# Minibinder design against a Cucurbitaceae SKP1-like protein

The target is an SKP1-like protein from Cucurbitaceae.

Target sequence: MRIVNLRSSENEIFKVSEEVAKQSVVVRIFLEEDDSNNDEITIPLPNISGRLLGMVIEWIVMHVEEKLAEEALHAWKTKFLEDLDLDLLFELIMAANYLEVTDLFHATCQCVADKISGKSPEEIRKIFNITNDFTPEEEAEIRRQNAWVFEPSGSGSGSTSGSK

Starting binder: QLPEPEAEALIPLEAGGLRAYLLYRSYRAIVEDKEEARELGEEAREELAEAAESRGVRASVTLPIERDEDGLYEVTVDLIAFVDEDEDEQ

The two are predicted to dock like this:
């Protein structure tokens, strides 16, 4: 039952239980590789701001330490993410991916999809223009490397008749 | 098998010295039967999840299904894939 000090990029310390810390795969691996036998360990996270680290910890603590009913927990998760603007949500995706907090990663991605889904092509382009700094050459290369995402769907197997 | 593709986006991300991007693709179909809508959506989700996993790409798939005013079911499949930028692998 070690105490884990997570240190942000600004050197802010977040003291958490080992059970909370282990929900990050990155942190769990660090703990498993540590053989110091200390009751307290500090793990530097130089690429995570204190704001984002605090948000990730709050998400984890709500699952691990709070004993909410399933419905109440779902409502809390929805509210937690719904209030974030898109830029902060993107930063949280980066943090969840870096720390490998899998359920947060999926929840944030789903939230991004919900915010974009149903928007007109012009609305999506506007959001894209705010955050896009790729050159045309960079964009072309990324699309080439990830062609599986951008390929037209399918074969001649039975497409539905109800196109939009 | 995937429904008709509809929209796509490439979104750059940067935080704390890390760079990455999101790949967004959506697909849409309209069908008459609710159970058919659900089955079509689940098949698409499984196909996309397997495609991402086989490539070692972290991804998430969302399946909103809505009934329109004519009683038809609109199935939307939203894919978000996350890709890290590798340094200096040129």
């Amino acid at each position: 039952m070690r105490i884990v000090n997570l240190r942000s990029s600004e050197n802010e310390i977040f003291k958490v239980s080992e059970e909370v810390a282990k929900q990050s795969v990155v942190v769990r691996i660090f703990l498993e590789e540590d053989d110091s036998n200390n009751d307290e360990i500090t793990i530097p996270l130089p690429n995570i701001s204190g704001r984002l680290l605090g948000m990730v910890i709050e998400w984890i603590v709500m699952h691990v330490e709070e004993k909410l009913a399933e419905e109440a927990l779902h409502a809390w998760k929805t509210k937690f993410l719904e209030d974030l603007d898109l830029d902060l949500l993107f930063e949280l995706i980066m943090a969840a991916n870096y720390l490998e907090v899998t359920d947060l990663f999926h929840a944030t991605c789903q939230c991004v999809a919900d915010k974009i889904s149903g928007k007109s092509p012009e609305e999506i382009r506007k959001i894209f223009n705010i955050t896009n700094d790729f050159t045309p050459e960079e964009e072309a290369e990324i699309r080439r490397q990830n062609a599986w995402v951008f390929e037209p769907s399918g074969s001649g197997s039975g497409s539905t008749s109800g196109s939009k | 098998q995937l429904p008709e593709p509809e929209a796509e986006a490439l979104i750059p991300l940067e935080a704390g010295g890390l760079r990455a991007y999101l790949l967004y693709r959506s697909y849409r179909a309209i069908v008459e039967d609710k159970e058919e809508a659900r089955e079509l959506g689940e098949e698409a989700r499984e196909e996309l999840a397997e495609a991402a996993e086989s490539r070692g790409v972290r991804a998430s798939v969302t399946l909103p299904i809505e009934r329109d005013e004519d009683g038809l079911y609109e199935v939307t499949v939203d894919l978000i894939a996350f890709v890290d930028e590798d340094e200096d692998e040129q």

Every structure and effect described here is computed, not measured.

## Around target Ser117, Cys109 and Trp148

Step 1 is Asp78Met. Binder Asp78 rests against target Ala113 and hydrogen-bonds to Ser117. The variant shows far poorer predicted binding. Methionine keeps the Ala113 contact but loses the bond, and may be too bulky or greasy here.

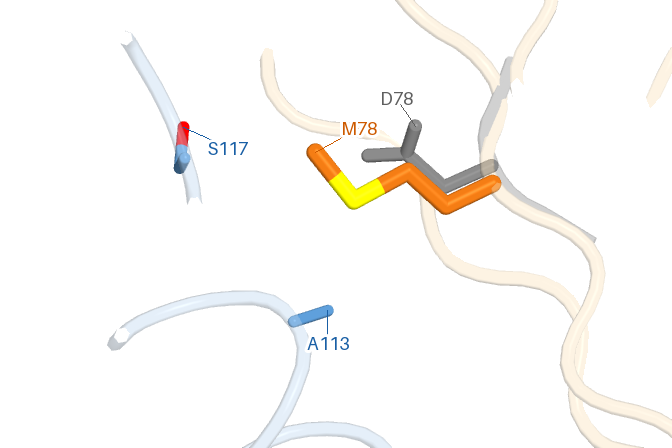
Asp78Met beside target Ala113 and Ser117, with the old side chain gray, the new one orange and target residues blue. Here and below, any dashes link polar atoms that lie close in one sampled model; the text counts only contacts that most of the models share.

Step 2 pairs Ala20Glu with Ser60Phe. Binder Ala20 grazes target Met94, and Ser60 lies against Cys109. Once both changes are made, the binder is predicted to grip far more loosely than the parent, the best design so far. Glu20 presses on Met94, while Phe60 spreads across target His106, Cys109 and Gln110. Either a charge against methionine or a nonpolar ring between polar residues could be responsible.

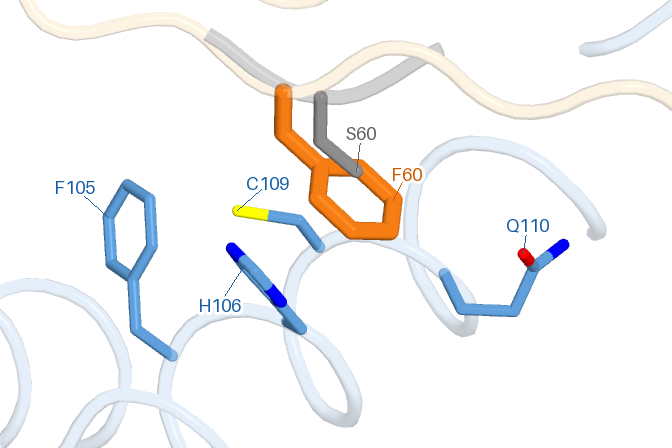
Ser60Phe with target Phe105, His106, Cys109 and Gln110.

Step 3 combines Pro3Asn and Ala52Gly. Binder Pro3 skims target Ser153, and helical Ala52 sits against Trp148. Predicted binding is diminished. Asn3 stays marginal, and Gly52 nearly loses the tryptophan. Glycine removes a methyl group and tends to destabilize helices, making it a plausible but unproven cause.

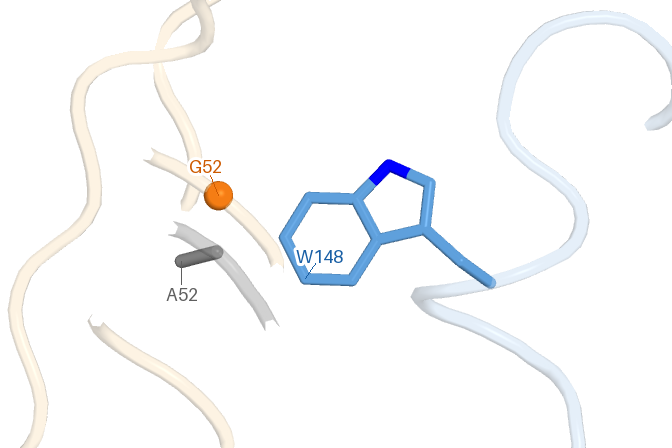
Ala52Gly with target Trp148.

## The first strand and the binder's helix

Step 4, Leu10Ala, trims a side chain touching target Phe134, Glu139 and Ile142. The prediction is essentially no change from the parent, which stays. Alanine only brushes Phe134 and Ile142, while binder Tyr24 picks up target Ile124. The leucine's packing appears dispensable.

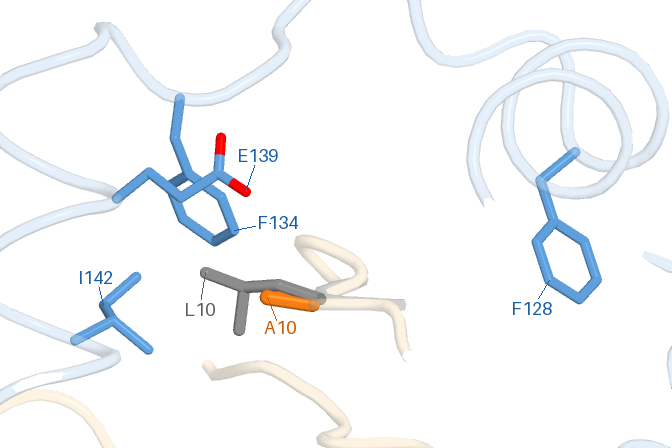
Leu10Ala with target Phe128, Phe134, Glu139 and Ile142.

Step 5, Leu40His, alters a helix residue with no lasting target contact. The variant shows poorer predicted binding. Histidine makes no lasting contact either, so the interface offers no explanation; the binder's own fold may suffer.

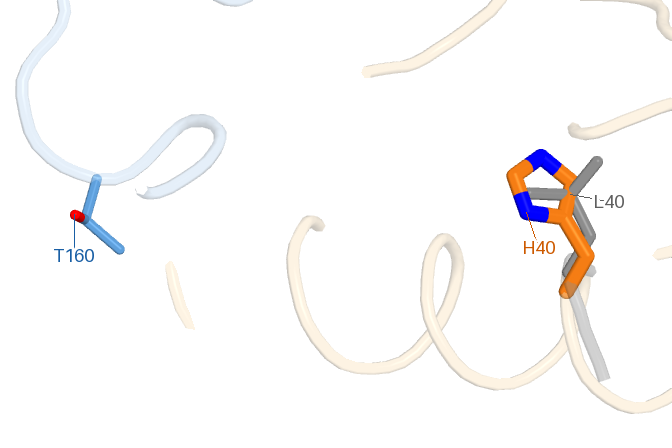
Leu40His with target Thr160.

Step 6 is Ala15Ser, where the binder's alanine touches target Met94. With this change, the binder is expected to grip more tightly, and it becomes the parent. Serine touches target Glu91 as well as Met94, and binder Tyr24 reaches Ile124. A small polar group may suit the neighboring glutamate, though no hydrogen bond appears.

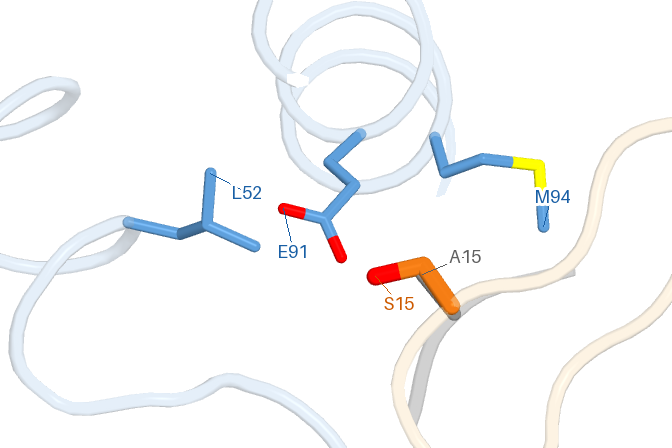
Ala15Ser with target Leu52, Glu91 and Met94.

Step 7 joins Ser15Ala to Ser60Ala. In the parent, Ser15 touches target Glu91 and Met94, while Ser60 touches Cys109 and hydrogen-bonds to His106. Predicted binding is greatly diminished. Both alanines keep the packing, but the His106 bond disappears. Undoing step 6 presumably costs something, and the missing bond may add to that.

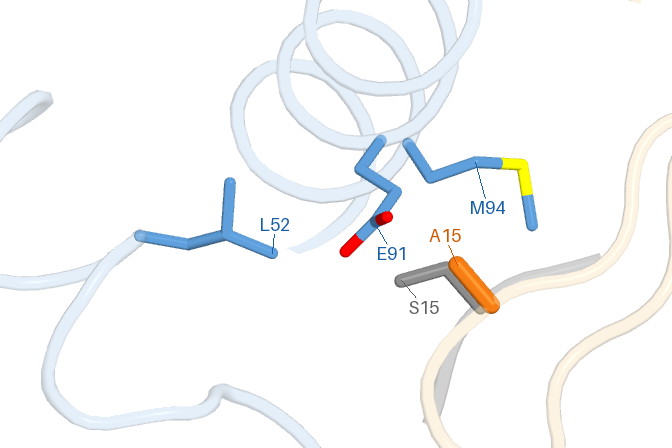
Ser15Ala with target Leu52, Glu91 and Met94.

## Target Val149, Tyr98 and Phe134

Step 8, Leu79Met, replaces a binder residue lying against target Trp148 and Val149. The modelled result is level with the parent, which stays. Methionine holds both contacts, although binder Arg25 loses target Phe150. Either hydrophobic side chain seems adequate.

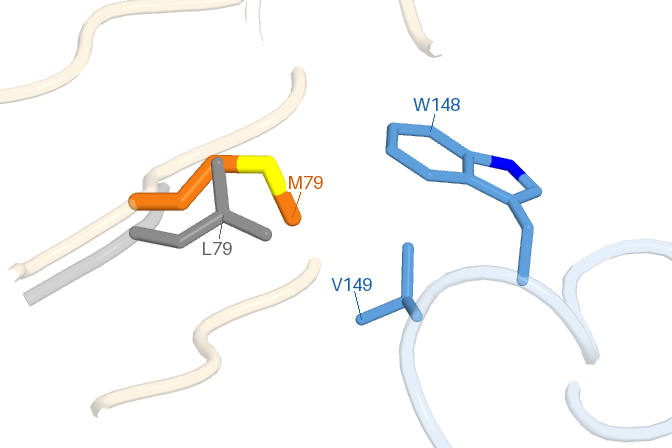
Leu79Met with target Trp148 and Val149.

Step 9 combines Glu8Val and Leu18Arg. Binder Glu8 forms a salt bridge with target Arg143 and touches Phe150; Leu18 meets Asn47 and Tyr98. The variant shows poorer predicted binding. Both replacements keep their packing partners, and binder Ser15 gains a hydrogen bond to target Glu91, but the salt bridge is gone. That loss or the new charge at 18 could explain the decline.

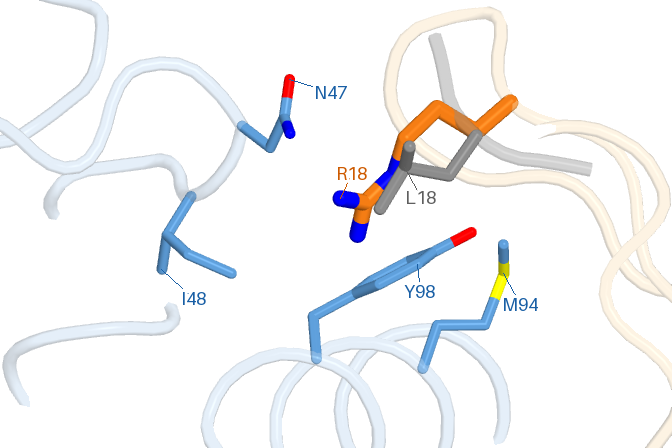
Leu18Arg with target Asn47, Ile48, Met94 and Tyr98.

Step 10 makes Pro12Met and Tyr21Ser. Both original binder residues touch target Phe134, and Tyr21 also meets Ile142. The binder is expected to grip about as tightly as the parent, so neither change is kept. Met12 retains Phe134, while Ser21 only grazes Ile142. New contacts from binder Ala9 and Leu22 to target Phe128 may offset the missing ring.

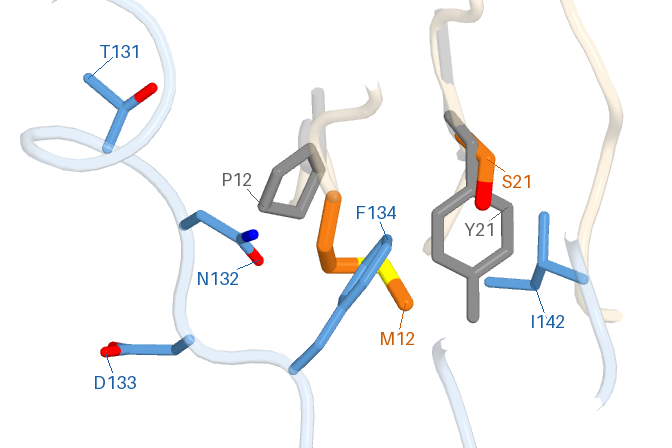
Pro12Met and Tyr21Ser with target Thr131, Asn132, Asp133, Phe134 and Ile142.

## Target Met94 and Pro121

Step 11 is Ala20Arg, at the binder alanine that skims target Met94. Predicted binding is preserved, and the parent stays. Arginine settles against Met94, and binder Arg19 forms a salt bridge with target Glu138, but Ser15 loses its contacts. Gains and losses may cancel.

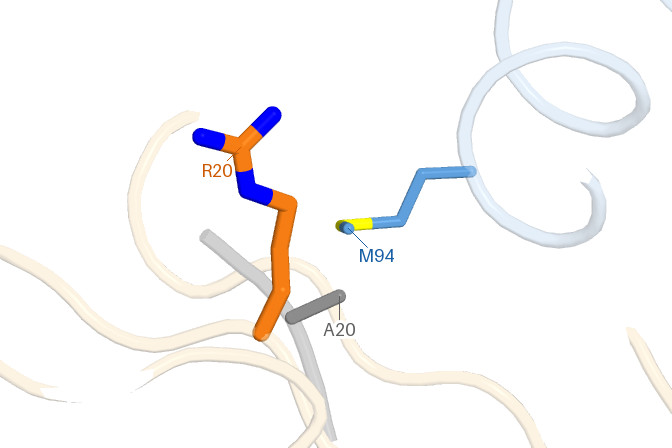
Ala20Arg with target Met94.

Step 12, Glu6Tyr, alters a first-strand residue with no persistent target contact. The prediction is an improvement on the parent, and the change is carried forward. Tyrosine hydrogen-bonds to the backbone of target Lys119 and packs against Pro121, while binder Ala7 reaches Pro121 and Ala9 and Tyr24 reach Phe128. A ring with a hydroxyl likely suits both the proline and the exposed backbone. Binder Asp78 loses its bond to target Ser117, so losing that bond may not fully explain step 1.

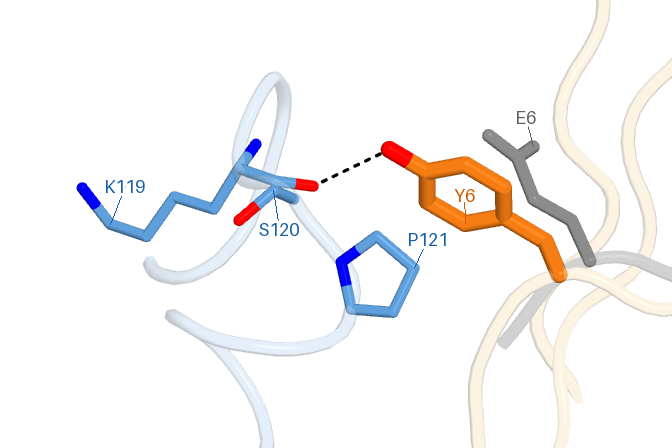
Glu6Tyr with target Lys119, Ser120 and Pro121.

Step 13 is Arg19Asn, where the binder's arginine just brushes target Met94. The variant shows poorer predicted binding. Asparagine makes no stable contact. Binder Tyr21 gains a hydrogen bond to target Asn146, but Gly16 loses one to Asn47, Arg58 loses one to the Asn97 backbone, and Leu18 leaves Tyr98. The effect may be indirect, through a shifted strand.

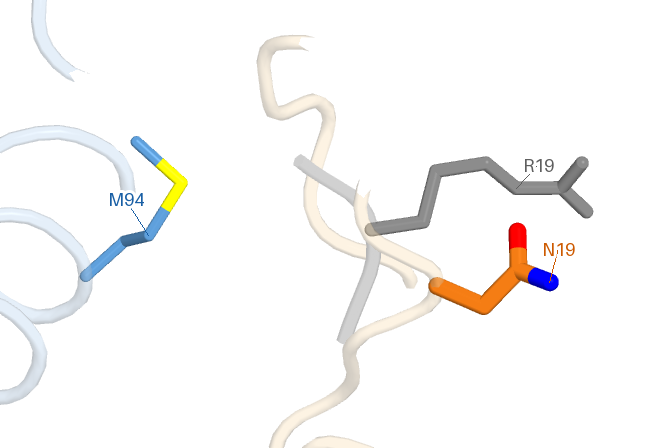
Arg19Asn with target Met94.

## Target Glu151 and His106

Step 14 pairs Tyr27Arg with Asp84Ala. Binder Tyr27 lightly touches target Val149, and Asp84 grazes Asn97. The binder is predicted to grip far more loosely than the parent. Arg27 bonds to the backbone of target Glu151 and touches Pro152, while Ala84 loses contact. Binder Ala7, Arg25 and Thr62 also lose packing, suggesting a wider disturbance that cannot be assigned to either change.

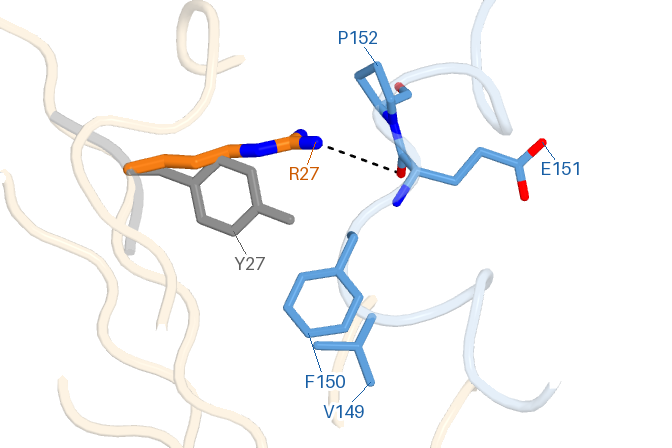
Tyr27Arg with target Val149, Phe150, Glu151 and Pro152.

Step 15 combines Glu8Asp and Ser60His. Binder Glu8 pairs with target Arg143 and touches Phe150; Ser60 bonds to His106 and touches Cys109. Predicted binding is enhanced, and both changes are kept. Asp8 preserves the salt bridge and packing. His60 covers the same target residues as Phe60 did, but hydrogen-bonds to both His106 and Gln110. A preference for hydrogen bonding would fit every variant at 60, though none changes this position alone.

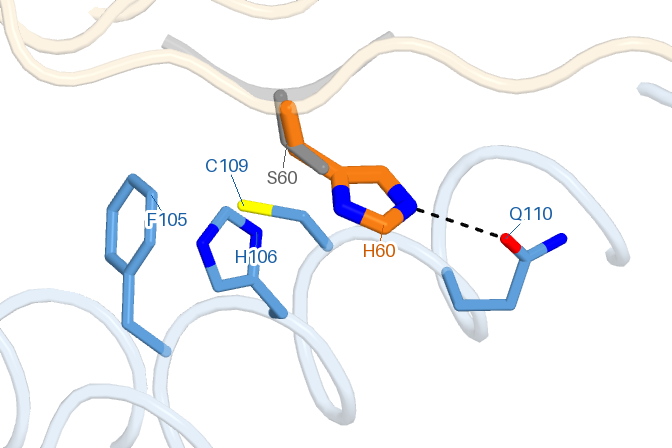
Ser60His with target Phe105, His106, Cys109 and Gln110.

## The whole interface

The best design carries Glu6Tyr, Glu8Asp, Ala15Ser and Ser60His. It is predicted to bind far better than the start, with a confidently modelled interface.

Final binder: QLPEPYADALIPLESGGLRAYLLYRSYRAIVEDKEEARELGEEAREELAEAAESRGVRAHVTLPIERDEDGLYEVTVDLIAFVDEDEDEQ

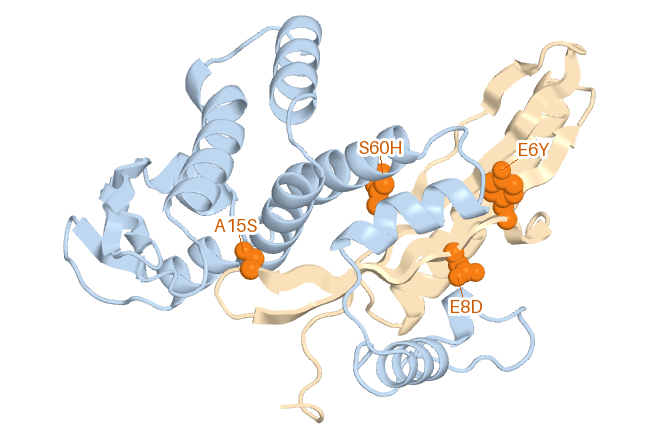
The final complex, with the target pale blue, the binder pale orange and side chains that differ from the start as orange spheres.

The modelled interface rests on hydrophobic packing, much of it never varied. Binder Ile11, Leu13, Leu22 and Phe82 cover target Phe90, Ile93 and Met94. Binder Ala51, Ala52, Arg55, Val57, Leu79 and Ala81 surround target Trp148.

Around that core, the predictions favor tyrosine at binder position 6 for target Lys119 and Pro121, and serine at 15 beside Glu91 and Met94. With less certainty, they favor an acid at 8 for target Arg143 and a hydrogen-bonding side chain, particularly histidine, at 60 for His106 and Gln110. Binder positions 10 and 79 tolerate alanine and methionine respectively, and 20 accepts arginine.

The predictions argue against Asp78Met, Leu40His and Arg19Asn, even though the latter two positions have little or no target contact. Nonpolar residues at 8 or 60, Gly52, Arg18, Glu20, Arg27, Ala84 and Asn3 also warrant caution, although each was tried only alongside another change.